Researcher: The target is a Fido domain-containing protein: MSTDREIVWLTSDLVQAFHAQQLKLFGGPPGIRDEGALESALGRPVNRVAYAEEAEVDLAELAAAYAFGIAKNHPFIDGNKRAALLALVTFLGLNDLDFLADEAEAVVMIRSLAAGEIDESGLTRWIRDNWPA

The starting nanobody, numbered sequentially along its chain, is: EVQLVESGGGLVQPGGSLRLSCAASGSFSDFDILAWYRQAPGKGRELVAGIFFGDETVYADSVKGRFTISRDNAKNTLYLQMNSLRPEDTAVYYCAFLRPPSLPSPGRTYWGQGTLVTVSS

Backbone model:
């Protein structure tokens, strides 16, 4: 029997709270560079599901969409790569999936995504390869 | 390990009030985000109210002015006071305590079992 769960989405307030906390821990100038860019990034995975007709979109794909949107849209003045990673991991955690990737590898993946060296599909595959046990 | 137990749900008429409680088996100091979510039939689970990083309260637009989140640190209990209830507020209400990841340590989200709130005449 399939028990499809409704998706728990990130909100702008939650992402901003995580971002601000990261700046407290690691430094960097605070603030949002582009509010529209943040809203667009957070809407990306929601729109993905809204336009999909079947269960073709899984949680790894949605987590990657969050990370891609933040890393590419660069909504914050600083800390966008860390915010992208936190959004990915937090989204999976809210949906009861413990993502257990190596920290150094996760940093490399997000840097590669931001540099255009991997695409959203590549990040999705990496998330699936680290899918929790 | 933390266990969360919600209570206070029930059947109430429109315009009525309920107070939800979420008792935690551990200290709030381990969590950066304390929140109430709800899930109406056929819908996704949505954030209702939260206390972020010890000081910022956040409310969904649909509940602002009617709901108040609060906590009692001595009892490790999170509360949601719900006033002026509407049929649209009918849902299972969940508390959630979040500790974001601090790599290499994975983050953790703990959910309660939920308490049903039905607003109907």
């Amino acid at each position: 029997m399939s028990t499809d769960r409704e998706i728990v989405w990130l909100t702008s307030d939650l992402v901003q709270a995580f971002h601000a906390q990261q700046l407290k821990l690691f430094g960097g100038p605070p603030g949002i560079r582009d509010e529209g860019a943040l809203e667009s990034a957070l809407g990306r995975p929601v729109n993905r599901v809204a336009y999909a007709e079947e269960a073709e979109v899984d949680l790894a794909e949605l987590a990657a969409a969050y990370a891609f949107g933040i890393a590419k849209n660069h909504p914050f003045i600083d800390g966008n790569k860390r915010a992208a990673l936190l959004a990915l991991v937090t989204f999976l955690g809210l949906n009861d999936l413990d993502f257990l990737a190596d920290e150094a590898e996760a940093v490399v993946m997000i840097r590669s995504l931001a540099a255009g060296e991997i695409d959203e599909s590549g990040l999705t595959r990496w998330i699936r390869d680290n899918w929790p046990a | 390990e933390v266990q969360l137990v919600e209570s206070g749900g029930g059947l109430v008429q429109p315009g009525g009030s309920l107070r939800l409680s979420c008792a935690a088996s551990g200290s709030f100091s381990d969590f950066d985000i304390l929140a109430w979510y709800r899930q109406a039939p056929g819908k996704g689970r949505e954030l209702v109210a939260g206390i972020f990083f010890g000081d910022e309260t956040v409310y969904a637009d649909s509940v602002k002015g009617r709901f108040t989140i609060s906590r009692d640190n001595a009892k490790n209990t999170l509360y949601l006071q719900m006033n002026s209830l509407r049929p649209e507020d009918t849902a299972v209400y969940y508390c959630a305590f979040l500790r974001p990841p601090s790599l290499p340590s994975p983050g953790r989200t703990y959910w309660g079992q939920g308490t049903l709130v039905t607003v109907s005449s």

Modeller: All structures and binding effects discussed here are predictions, not measurements.

Researcher: Does p.Gly54Asp/p.Gly107Leu compromise binding relative to the starting design?

Modeller: No, it's a predicted improvement, and this becomes the parent for the next step. Neither glycine holds a steady contact. In CDR2, Asp54 now hydrogen-bonds to target Gln21 and forms a salt bridge with target Lys24, while Leu107 in CDR3 finds no lasting partner. The pose also shifts, so neither substitution can take the credit alone.

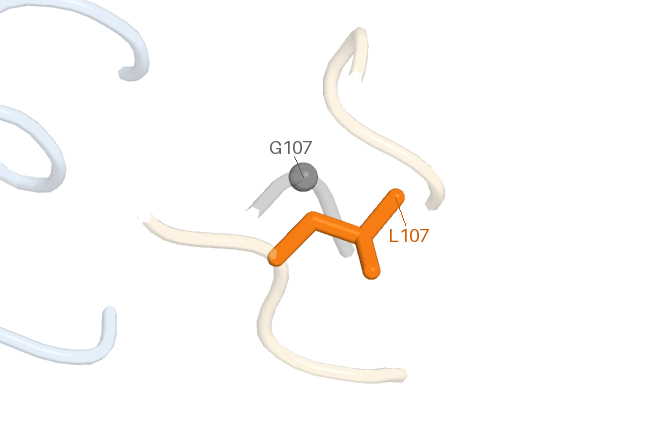
Close-up of p.Gly107Leu, with the old side chain gray and the new one orange; target residues, otherwise blue, are too distant to be drawn. The close-ups each come from a single predicted structure, whose polar contacts are dashed; the text counts only contacts that most of the models share.

Researcher: Briefly, p.Asp32Asn/p.Arg108Ile and binding?

Modeller: Predicted to impair it, so the parent stays. Position 32 in CDR1 merely trades a glancing contact with target Phe18 for one with Gln21. In CDR3, uncharged isoleucine gives up Arg108's salt bridge to target Asp98, and binder Asp54 also loses its hydrogen bond. Those polar losses may explain the decline.

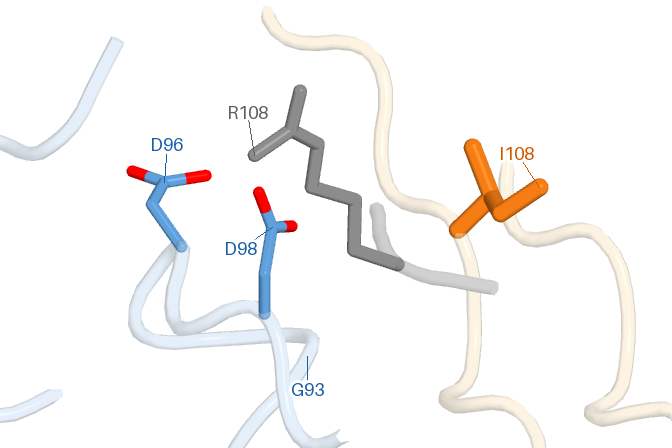
Close-up of p.Arg108Ile with target Gly93, Asp96 and Asp98.

Researcher: Does p.Phe28Ile/p.Asp54Gly hurt or help binding?

Modeller: Neither, as modelled, and the parent is kept. Position 28 in CDR1 has no steady contact either way. Gly54 forfeits the links to target Gln21 and Lys24, but binder Arg45 gains a backbone hydrogen bond with target Ile7, and CDR2 repacks. Asp54 seems dispensable here, perhaps because other contacts compensate.

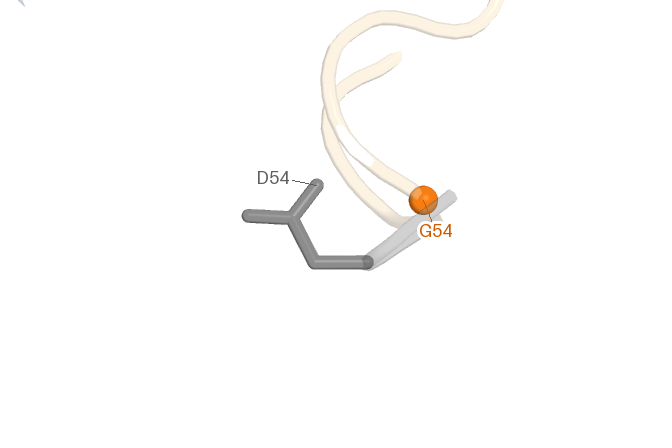
Close-up of p.Asp54Gly, with the old binder laid onto the new pose and no target residue near enough to draw.

Researcher: Is binding better after p.Leu98Ile, or not?

Modeller: It's predicted to be far worse, so Leu98 stays. This CDR3 leucine rests against target Phe18 and Leu94. Isoleucine branches closer to the backbone and may disturb the loop's base, but the variant has no reliable pose from which to read an explanation.

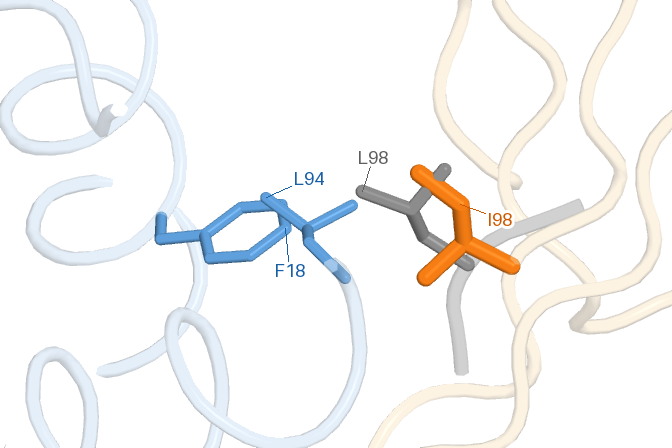
Close-up of p.Leu98Ile with target Phe18 and Leu94.

Researcher: Is the p.Pro101Leu variant a stronger or weaker binder than the parent?

Modeller: Much stronger in the predictions, and it becomes the parent. Pro101 in CDR3 lies against target Leu86 and Val89, whereas leucine spans Leu86 and Gln22. Binder Pro100 gains packing with target Phe18 and Thr90, and binder Tyr37 with target Leu94. A longer hydrophobic side chain and a freer backbone plausibly seat the loop better against these helices.

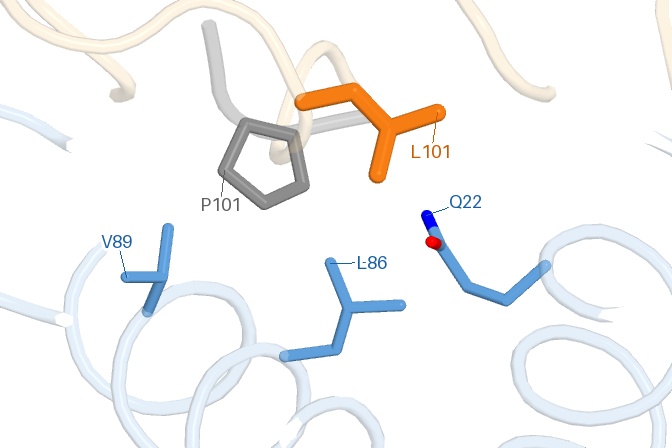
Close-up of p.Pro101Leu with target Gln22, Leu86 and Val89.

Researcher: Does p.Asp54Gln/p.Ser105Met compromise binding?

Modeller: Yes, predicted binding falls sharply, and both are dropped. Gln54 loses the bonds to target Gln21 and Lys24. In CDR3, Ser105 only grazes target Phe99 and Leu100, while methionine settles against Phe99 and Ala101. Binder Ile33 and Phe52 both lose target Phe18. Since removing Asp54 is tolerated in an earlier step, that disturbed packing may matter more than the salt bridge.

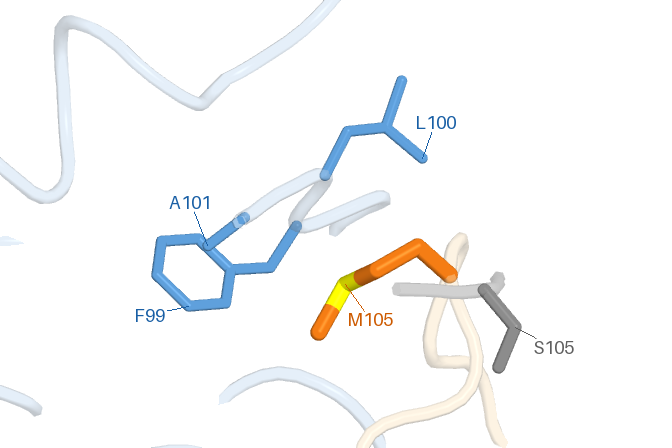
Close-up of p.Ser105Met with target Phe99, Leu100 and Ala101.

Researcher: What does p.Glu56Pro/p.Tyr59Ile do to binding?

Modeller: It impairs computed binding, so the parent stands. Both positions are in CDR2. Proline removes Glu56's salt bridge with target Lys24, and isoleucine removes Tyr59's faint contact with target Asp13. The lost charge or proline's backbone constraint could be responsible, though position 59 may contribute.

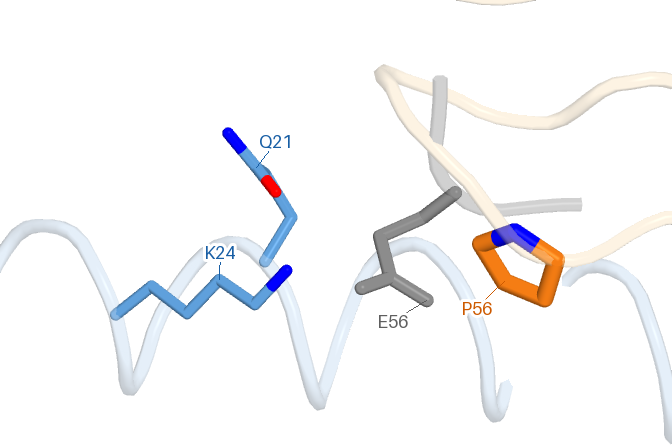
Close-up of p.Glu56Pro with target Gln21 and Lys24.

Researcher: Say whether p.Pro100Leu/p.Arg108Tyr hurts or helps.

Modeller: It's predicted to hurt badly, and neither is kept. Pro100 nestles among target Phe18, Leu86 and Thr90, of which leucine retains only Thr90. Arg108 lies against target Asp96 and has a backbone hydrogen bond to Asp98, while tyrosine just skims Gly93 and Asp98. The compact proline ring may fit better, but the two effects can't be separated.

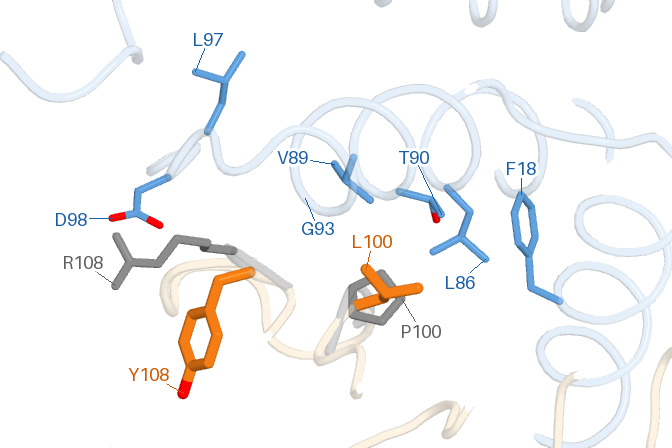
Close-up of p.Pro100Leu/p.Arg108Tyr with target residues including Phe18, Leu86, Thr90, Gly93 and Asp98.

Researcher: Is binding better after p.Val58Lys?

Modeller: No, it's modelled as far worse, so Val58 remains. This CDR2 valine sits against target Asp13 and Ala17. Lysine scarcely contacts Asp13 despite their opposite charges, and binder Tyr37, Leu47 and Phe52 each lose packing. The spot appears to suit a short nonpolar side chain.

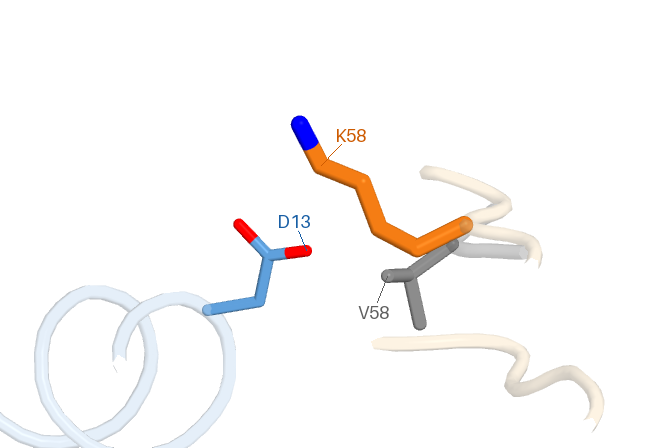
Close-up of p.Val58Lys with target Asp13, the old binder laid onto the new pose.

Researcher: Is the p.Leu107Gly variant stronger or weaker?

Modeller: Neither. Its predicted binding is about on par with the parent, which keeps Leu107. The leucine by now leans on target Val89. Glycine only brushes target Gly93 and Leu97 through Phe99, but binder Arg108 gains packing with target Asp98, possibly offsetting the loss.

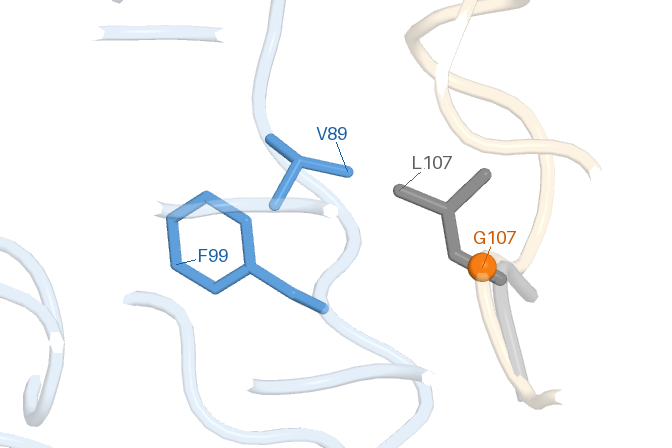
Close-up of p.Leu107Gly with target Val89 and Phe99.

Researcher: Does p.Pro104Met/p.Arg108His compromise binding?

Modeller: No, it's predicted to match the parent, which stays. Pro104 in CDR3 has only marginal contact with target Leu100 through Asp102, and methionine has nothing steady, so little seems at stake there. His108 preserves arginine's contacts with target Asp96 and Asp98 and adds a hydrogen bond to Asp98, suggesting another polar residue can serve.

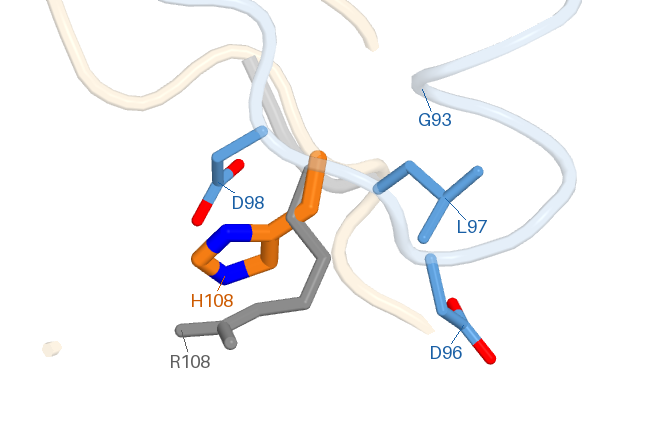
Close-up of p.Arg108His with target Gly93, Asp96, Leu97 and Asp98.

Researcher: Briefly, p.Tyr59Gln/p.Thr109Ile and binding?

Modeller: A large predicted loss, so both are discarded. Position 59 grazes target Asp13 either way. Thr109 in CDR3 hydrogen-bonds to the backbone of target Gly93 and Leu94, whereas isoleucine only presses against them. Binder Val58, Pro100 and Leu103 also lose contacts. Extra bulk might unseat the loop, though the missing tyrosine could matter too.

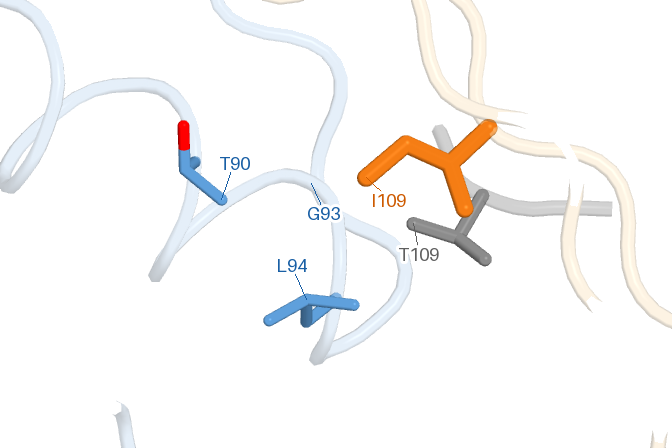
Close-up of p.Thr109Ile with target Thr90, Gly93 and Leu94.

Researcher: Does p.Arg108Lys hurt or help?

Modeller: Neither, by prediction, so Arg108 stays. Lysine keeps the backbone hydrogen bond to target Asp98 and moves its packing from Asp96 to Asp98. Either positive side chain seems to suit this acidic loop.

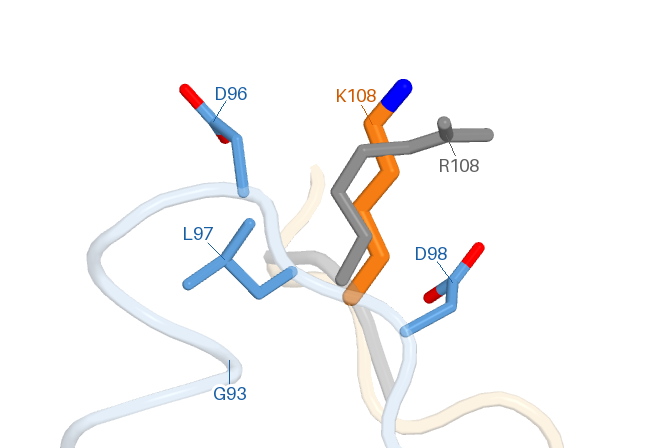
Close-up of p.Arg108Lys with target Gly93, Asp96, Leu97 and Asp98.

Researcher: Is binding better after p.Ser105Leu/p.Thr109Val, or not?

Modeller: Better, yes, as computed, and this becomes the parent. Where serine hardly reaches the target, Leu105 lies against its Phe99, Ala101 and Glu103. Val109 contacts target Gly93 and Leu94 without threonine's hydrogen bonds, so losing those probably doesn't by itself explain the isoleucine result. Binder Leu101 also gains target Phe18 and Gln21. Broader packing may be the benefit, but neither substitution is isolated.

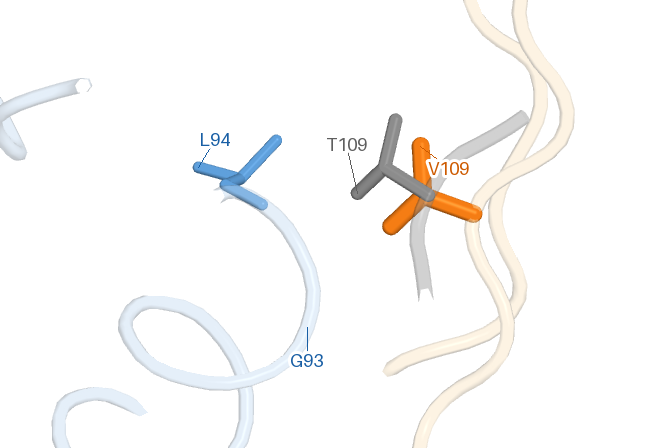
Close-up of p.Thr109Val with target Gly93 and Leu94.

Researcher: Is the p.Leu107Arg variant stronger or weaker than that parent?

Modeller: Predicted weaker, so Leu107 is retained. It now covers target Val89, Thr90 and Gly93, while arginine only skims Gly93. Given that glycine is tolerated in an earlier parent, the cost may come from placing a long, charged side chain on a largely nonpolar patch.

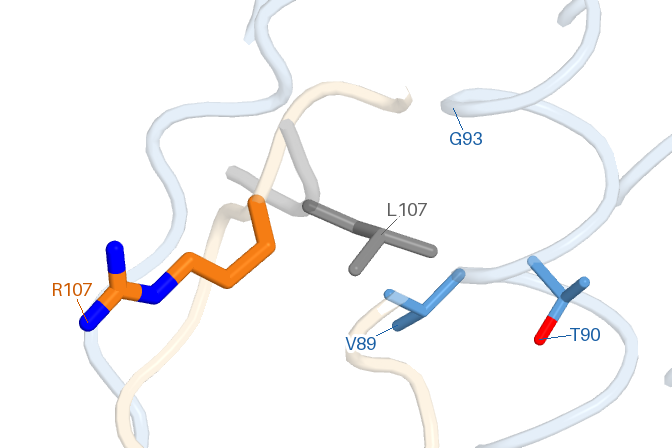
Close-up of p.Leu107Arg with target Val89, Thr90 and Gly93.

Researcher: Which design is best overall?

Modeller: The one carrying p.Gly54Asp/p.Pro101Leu/p.Ser105Leu/p.Gly107Leu/p.Thr109Val. It has a confidently modelled interface and is predicted to bind far better than the start: EVQLVESGGGLVQPGGSLRLSCAASGSFSDFDILAWYRQAPGKGRELVAGIFFDDETVYADSVKGRFTISRDNAKNTLYLQMNSLRPEDTAVYYCAFLRPLSLPLPLRVYWGQGTLVTVSS

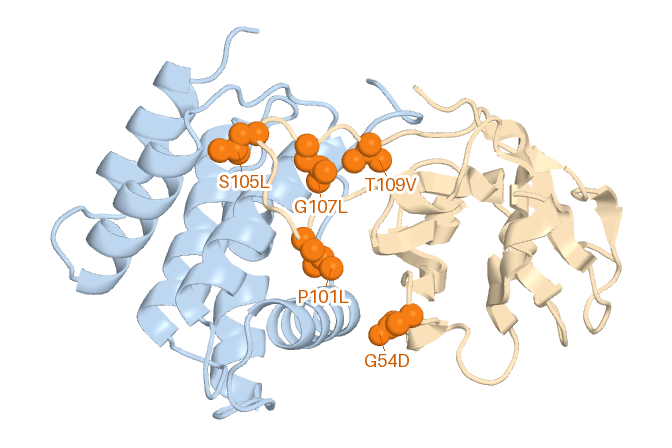
The whole final complex, with the target pale blue, the binder pale orange and side chains that differ from the start as orange spheres.

Researcher: What does this target want from a binder?

Modeller: The predictions favor closely fitted hydrophobic packing on its helices, around target Phe18, Leu86, Val89 and Leu94. In the binder's CDR3, the clearest preferences are leucine at 101 and leucine over isoleucine at 98, although Leu98 isn't among the final contacts. Paired substitutions more tentatively support Pro100, Leu105 against the target loop at Phe99 and Ala101, and a small valine or threonine at 109.

In CDR2, they favor compact Val58 beside target Ala17. Binder Ile33, Phe52 and Leu103, with framework Tyr37, Arg45, Leu47 and Trp111, supply further packing, but no step varies them. The polar positions look more forgiving: binder Asp54 pairs with target Lys24 without appearing essential, and binder position 108 accepts arginine, lysine or histidine near target Asp98.

The predictions argue against lysine at binder position 58, isoleucine at 98 and arginine at 107. Less certainly, they also disfavor proline at 56, replacing Tyr59 or Pro100, isoleucine or tyrosine at 108, and isoleucine at 109.